# Nanobody mutations against a MIP18 family-like protein

The target is a MIP18 family-like domain-containing protein from Thermogemmatispora.

Target sequence: MMTSTERLMQALAEVQDPELSISIVDMGLVQRLQEQEGQVTVELTLTSTGCPCADWIREDIEQRLLAEPGVREVKVVFSWERPWTPQRLTLRGRHALRQLGYALES

Starting nanobody sequence: QVQLAESGGGLVQPGGSLRLSCSASGGSGPINYMGWYRQAPGKQRELVASIITGSRVRTNYADSVKGRFTISRDNVEKRVYLEMNNLKPEDTAVYYCNAHSLINNYWGQGTQVTVSS

This is the structural model for those sequences.
Amino acid sequence: MMTSTERLMQALAEVQDPELSISIVDMGLVQRLQEQEGQVTVELTLTSTGCPCADWIREDIEQRLLAEPGVREVKVVFSWERPWTPQRLTLRGRHALRQLGYALES
Amino acid sequence: QVQLAESGGGLVQPGGSLRLSCSASGGSGPINYMGWYRQAPGKQRELVASIITGSRVRTNYADSVKGRFTISRDNVEKRVYLEMNNLKPEDTAVYYCNAHSLINNYWGQGTQVTVSS
Repeated sequence: MMTSTERLMQALAEVQDPELSISIVDMGLVQRLQEQEGQVTVELTLTSTGCPCADWIREDIEQRLLAEPGVREVKVVFSWERPWTPQRLTLRGRHALRQLGYALES
Repeated sequence: QVQLAESGGGLVQPGGSLRLSCSASGGSGPINYMGWYRQAPGKQRELVASIITGSRVRTNYADSVKGRFTISRDNVEKRVYLEMNNLKPEDTAVYYCNAHSLINNYWGQGTQVTVSS
């Protein structure tokens, strides 16, 4: 039986980066997921500080998590302390980006 | 590297219309986000309209242009248009094409739109 946090992480994995159509989990954007009494906090680091899709990603996360049983409120926080790098990609995310034609390593 | 080229700016009377075009070239991978920003003298650059064509087409407009401006993208990809109708003097600005791809944010050199009698 999956814990509440494990279930919510699986739900987050269904949310796609709207630009790339790759899971935000596979893109390495999710830094923290916390749940307490129906309040869910998701901390994200986007691929760049100038990413214009932040509002759409927040909305998609909110919509997806609010559909989960027991979730009453969702807070999405963006962090810039540690910039995103390709090392944050999962193996699946890296393969998906390469299939789209991105050069991630020499 | 991605290069952006804008066209279609000019001088127009209030109430008139203009169509801006921007083409993107170069770079690797798809460019699914494109948009238009503008900057008037003495003001900060602001979003006018944006479009993303990933799994779904999504658009966003500044409140000041809703109902008057339409952003679109042709089926050949990497070219975006801004149809500007019912232009007002306050729309006077340099309009910049914008594209985003993974970690890179690209800007054109800008095209001047002047709305004046």

The site spans target loops bearing Glu19, Pro52 and Tyr102, and helices bearing Trp56, Asp60 and Leu97. Numbering is sequential along each chain, not by an antibody scheme, and all mutations are in the binder. Every structure and binding outcome here is computed, not measured.

## G29R and N32E

In CDR1, Gly29 grazes target Leu100, Gly101 and Tyr102, while Asn32 packs against target Glu19 and hydrogen-bonds to its backbone. With both mutations in place, the binder is predicted to fall far short of the starting design. No reliable pose emerges. Glu32 may be repelled by Glu19, although Arg29 could also be responsible.

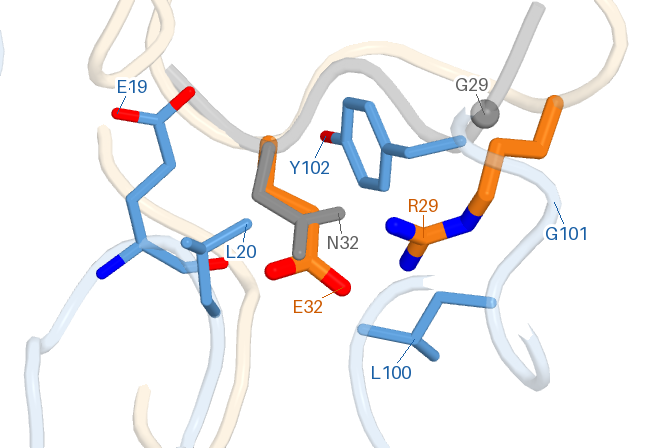
G29R and N32E, laid onto the earlier pose near target Glu19, Leu100 and Tyr102, with old side chains gray, new ones orange and target residues blue. The close-ups each come from a single predicted structure, whose polar contacts are dashed; the description keeps to bonds found in a majority of the models.

## S50E

Ser50, in CDR2, lightly touches target Trp56. Taken on its own, S50E appears to disfavor binding in the model. Its placement is uncertain, but a carboxylate plausibly suits this acidic target helix poorly.

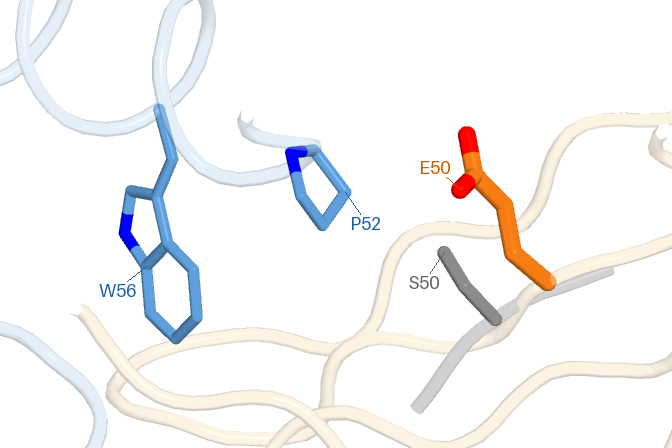
S50E with target Pro52 and Trp56.

## T53S and S101A

Thr53 in CDR2 has no consistent target contact, and Ser101 in CDR3 hydrogen-bonds to target Tyr102. This pair is predicted to roughly match the starting design and is not retained. Ser53 also lacks steady contacts, while Ala101 makes a backbone hydrogen bond to target Glu19. The hydroxyl at 101 therefore seems dispensable.

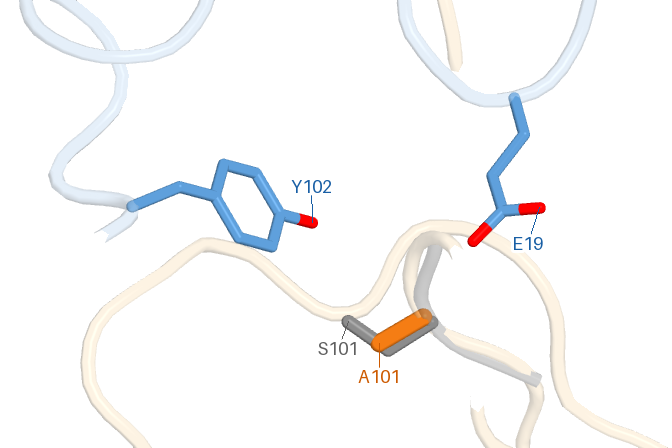
S101A with target Glu19 and Tyr102.

## R58L and S101T

Arg58, in CDR2, lies against target Trp56 and forms a salt bridge with target Asp60; Ser101 bonds to target Tyr102. With R58L and S101T, the binder is expected to hold the target far less firmly. The pose is unresolved. Leucine cannot form the salt bridge, a likely cost, but the branched threonine may contribute too.

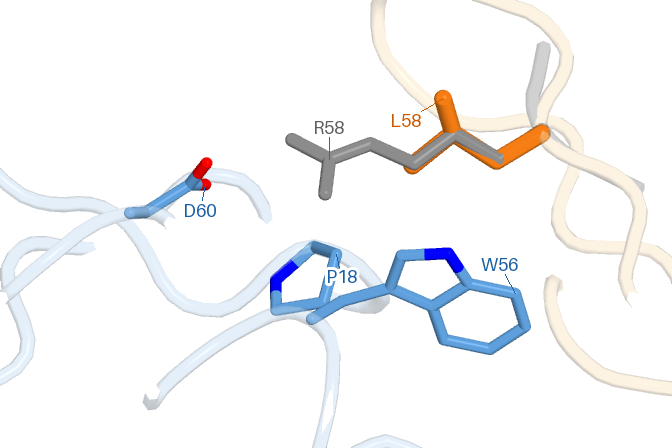
R58L with target Pro18, Trp56 and Asp60.

## Y33R

Tyr33, in CDR1, rests against target Pro52 and Trp56. Carrying Y33R, the binder forms a weaker predicted interaction than the starting design. No dependable pose results, but a flexible, charged side chain probably fits these two rings less well than an aromatic one.

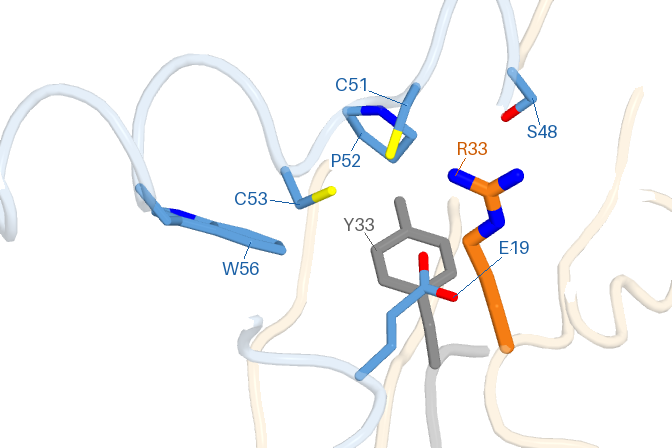
Y33R with target Cys51, Pro52, Cys53 and Trp56.

## P30F and S50F

Pro30 in CDR1 contacts target Leu100 and Tyr102, with a backbone hydrogen bond to the latter, and Ser50 skims target Trp56. Together, the two phenylalanines tend to worsen predicted binding. The model cannot place this variant reliably. Either added bulk or the loss of proline's backbone constraint might be responsible.

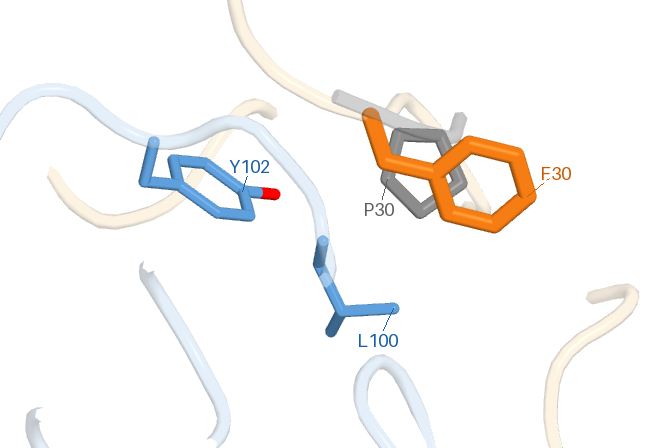
P30F with target Leu100 and Tyr102.

## Y33V and G54P

Tyr33 covers target Pro52 and Trp56, while Gly54 in CDR2 brushes target Pro18, Glu19 and Ser21. With Y33V and G54P in place, the binder is predicted to underperform the starting design. Its pose is uncertain. Valine may be too short to replace the ring, and proline may distort the CDR2 turn.

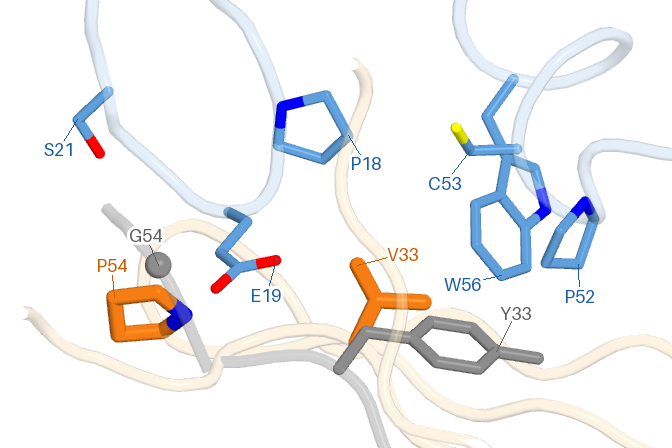
Y33V and G54P with target Pro18, Glu19, Ser21, Pro52 and Trp56.

## L102M and N105Q

In CDR3, Leu102 packs against target Leu97 and Tyr102, and its backbone bonds to target Thr47. Asn105 hydrogen-bonds to the backbone of target Gly50. Taken together, these mutations appear to disfavor computed binding. No clear pose is found. Both side chains become longer and more flexible, which may loosen the fit.

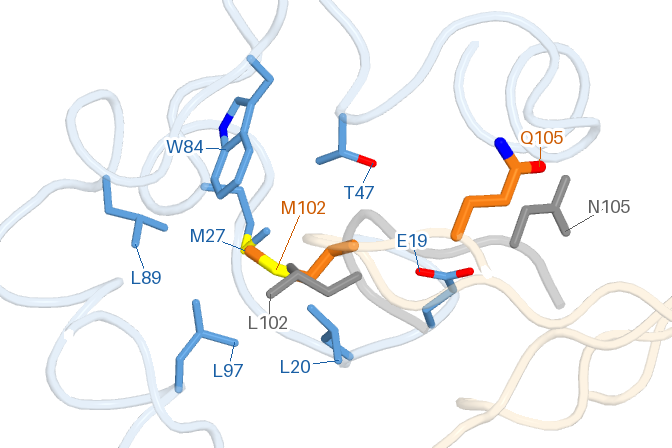
L102M and N105Q with target Met27, Thr47, Trp84 and Leu97.

## I103L

Ile103, in CDR3, sits against target Thr47 and Trp84. In predicted binding, I103L stands about level with the starting design, which remains the best design so far. Leucine keeps both contacts, suggesting that this surface accepts either branching pattern.

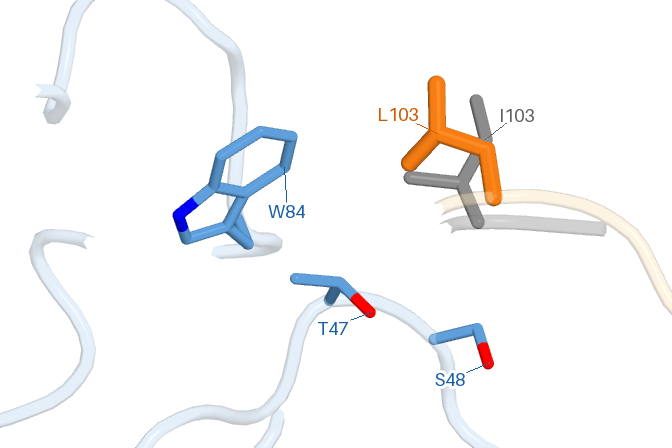
I103L with target Thr47, Ser48 and Trp84.

## I52P and R58F

Ile52 in CDR2 contacts target Pro18, Glu19 and Trp56, and Arg58 engages target Trp56 and Asp60. With I52P and R58F, the binder is expected to grip much less firmly. No trustworthy pose is obtained. Phenylalanine removes the charge facing Asp60, and proline could disturb the binder's backbone; their effects cannot be separated.

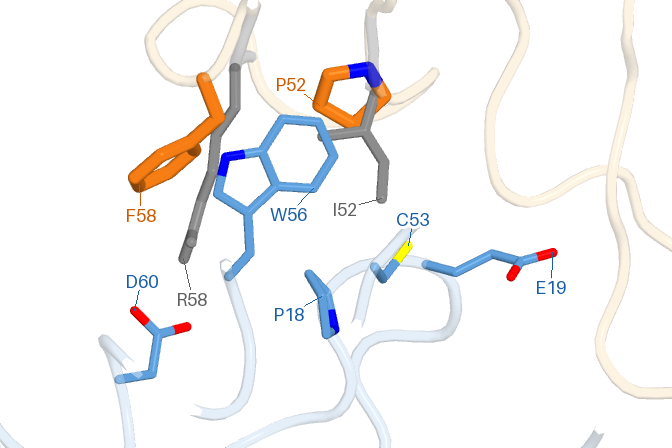
I52P and R58F, laid onto the earlier pose near target Pro18, Glu19, Trp56 and Asp60.

## S50R

Ser50 makes only glancing contact with target Trp56. Carrying S50R, the binder forms a stronger predicted interaction and becomes the best design so far. Arg50 lies against Trp56, hydrogen-bonds to the backbone of target Pro52 and forms a salt bridge with target Asp55. Binder Tyr33 also gains contact with target Cys53. Length and positive charge probably both help, consistent with the poorer showing of the Glu50 and Phe50 variants.

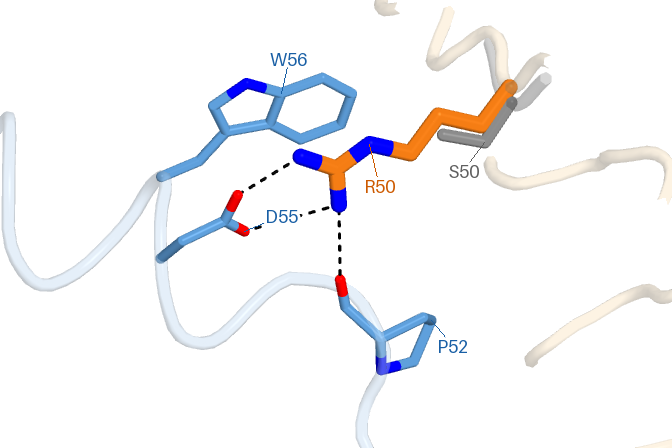
S50R with target Pro52, Asp55 and Trp56.

## S101L and L102F

In the S50R design, Ser101 hydrogen-bonds to target Tyr102, and Leu102 contacts target Leu97 and Tyr102. Both backbones bond to target Glu19, and that of Leu102 also to target Thr47. The two mutations tend to improve predicted binding and are carried forward.

Phe102 keeps leucine's interactions and also reaches target Met27, Trp84 and Leu104. Leu101 only grazes Glu19 and Tyr102, and binder Pro30 loses its hold on target Leu100 and Tyr102. Fuller occupation of a hydrophobic pocket by the ring is the likely explanation, although L102F is not tested alone.

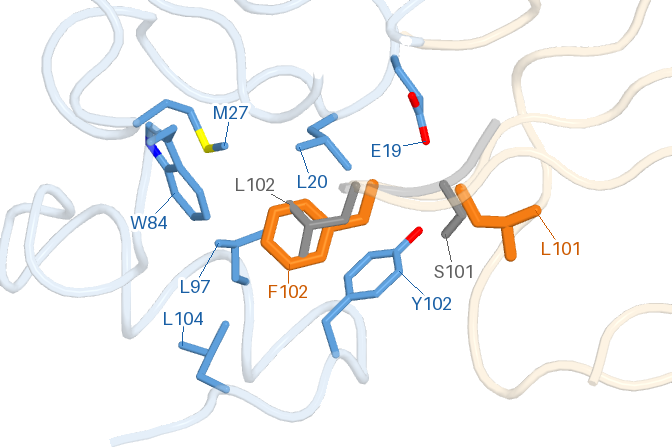
S101L and L102F with target Met27, Trp84, Leu97, Tyr102 and Leu104.

## P30R and Y33F

Pro30 now only skims target Leu100 and Tyr102, while Tyr33 contacts target Pro52, Cys53 and Trp56. With P30R and Y33F in place, the binder is predicted to fall far below the best design so far.

Arg30 finds no steady partner, and Phe33 trades Trp56 for target Glu19. Despite some new packing elsewhere, binder Arg58 loses a salt bridge to target Glu59, His100 leaves target Cys51, and Asn105 loses its bond to target Gly50. These scattered changes suggest a shifted fit, which either mutation could cause.

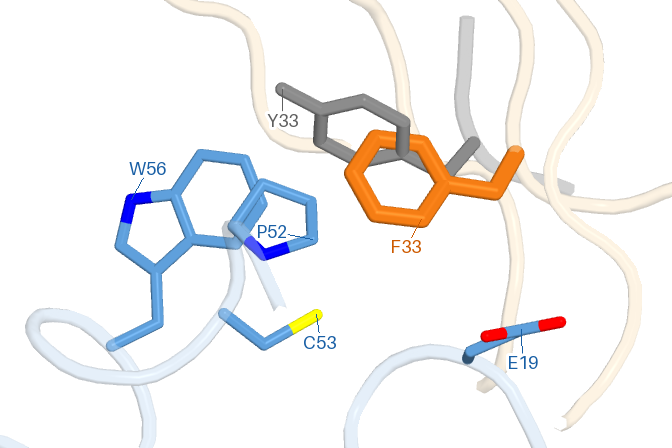
Y33F with target Glu19, Pro52, Cys53 and Trp56.

## R58K

Arg58 rests on target Trp56 and now pairs with both target Glu59 and Asp60. Taken on its own, R58K appears to disfavor binding in the model. Lysine retains Trp56 and Asp60 but loses Glu59, and contacts regained by binder Pro30 and His100 do not compensate. Arginine's broad guanidinium group probably spans the two carboxylates better, so charge alone seems insufficient.

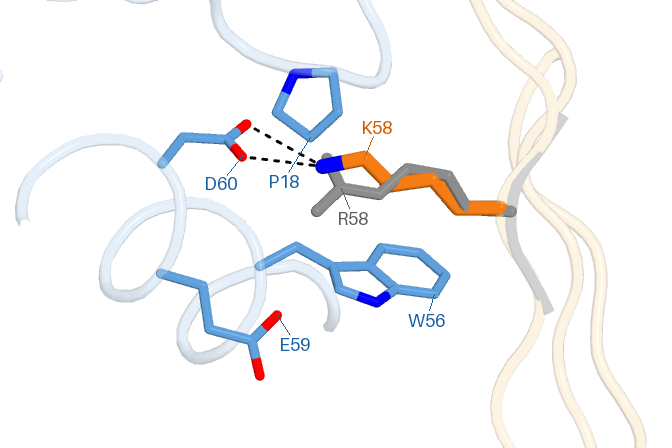
R58K with target Trp56, Glu59 and Asp60.

## G29S and I52V

Gly29 just reaches target Leu100, and Ile52 lies against target Pro18, Glu19 and Trp56. This pair is predicted to outperform the best design so far and is retained.

Ser29 hydrogen-bonds to the backbone of Leu100 and contacts target Tyr102, while Val52 keeps isoleucine's partners. Binder Pro30 settles against Leu100, Leu101 against Tyr102, and Ser55 bonds to target Gln16, although His100 leaves target Cys51. Serine may anchor CDR1 while valine lets CDR2 adjust, but neither effect is isolated.

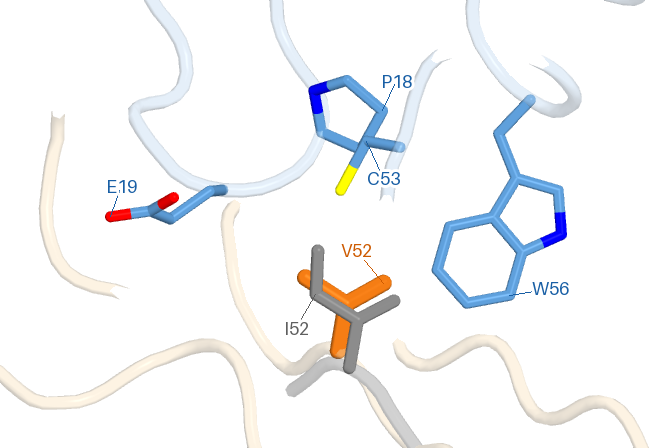
I52V with target Pro18, Glu19, Cys53 and Trp56.

## L101N and I103H

Leu101 packs against target Tyr102, and Ile103 now only brushes target Thr47 and Ser48. With L101N and I103H, the binder is expected to hold the target far less firmly than the best design so far.

Asn101 makes only slight contact with target Glu19 and Tyr102. His103 bonds to the Thr47 backbone and packs against Thr47 and target Trp84. Despite further gains elsewhere, binder Ser29 loses its bond to target Leu100, and Phe102 leaves target Leu104. The polar replacements may unsettle Phe102, but the contacts do not fully explain so large a drop.

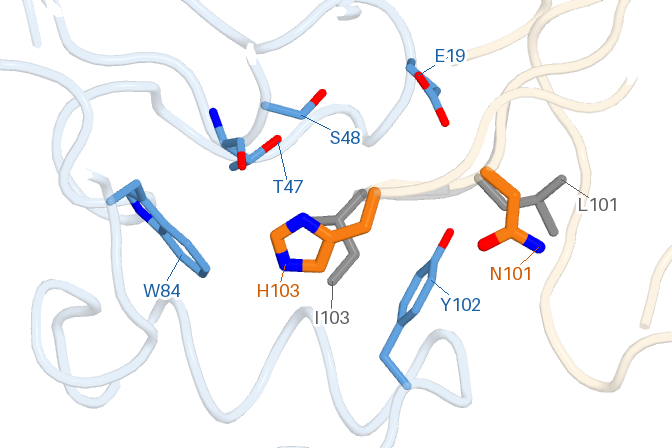
L101N and I103H with target Glu19, Thr47, Trp84 and Tyr102.

## The resulting design

The best design overall carries G29S, S50R, I52V, S101L and L102F. It is predicted to bind far better than the starting nanobody, with a confidently modelled interface.

Final sequence: QVQLAESGGGLVQPGGSLRLSCSASGGSSPINYMGWYRQAPGKQRELVARIVTGSRVRTNYADSVKGRFTISRDNVEKRVYLEMNNLKPEDTAVYYCNAHLFINNYWGQGTQVTVSS

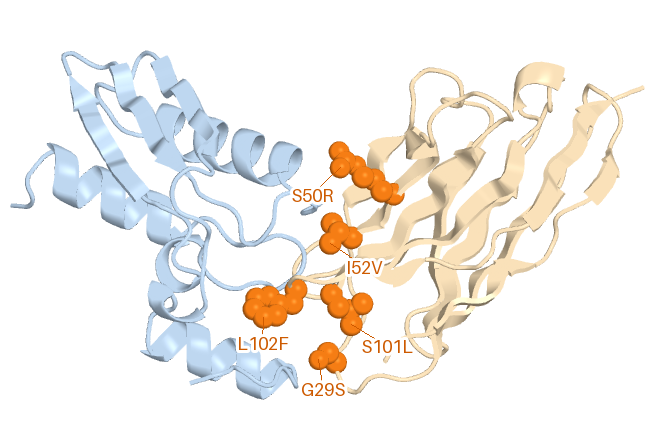
The final complex, with the target pale blue, the binder pale orange and side chains that differ from the start as orange spheres.

## What the predictions favor

Around target Trp56 and its acidic neighbors, the predictions favor arginine at binder positions 50 and 58. Both pack against Trp56. Arg50 also bonds to the target Pro52 backbone, though its Asp55 salt bridge is absent from the final model. Arg58 pairs with target Glu59 and Asp60, and binder Arg56 also reaches Asp60. Tyr33 and a branched aliphatic residue at 52 complete this patch.

In the pocket lined by target Met27, Trp84, Leu97, Tyr102 and Leu104, the favored design places phenylalanine at binder position 102, flanked by Leu101 and Ile103. A small hydrogen-bonding residue at 29 and proline at 30 meet target Leu100. Binder Asn32 and His100 bond to target Glu19, and Asn105 to target Gly50, though none is varied alone.

The predictions argue against glutamate at binder position 50, arginine at 33 and even lysine at 58. Evidence from paired mutations also cautions against bulky residues at 29 or 30, an acid at 32, other replacements of Tyr33 or Arg58, prolines in CDR2, and making both 101 and 103 polar.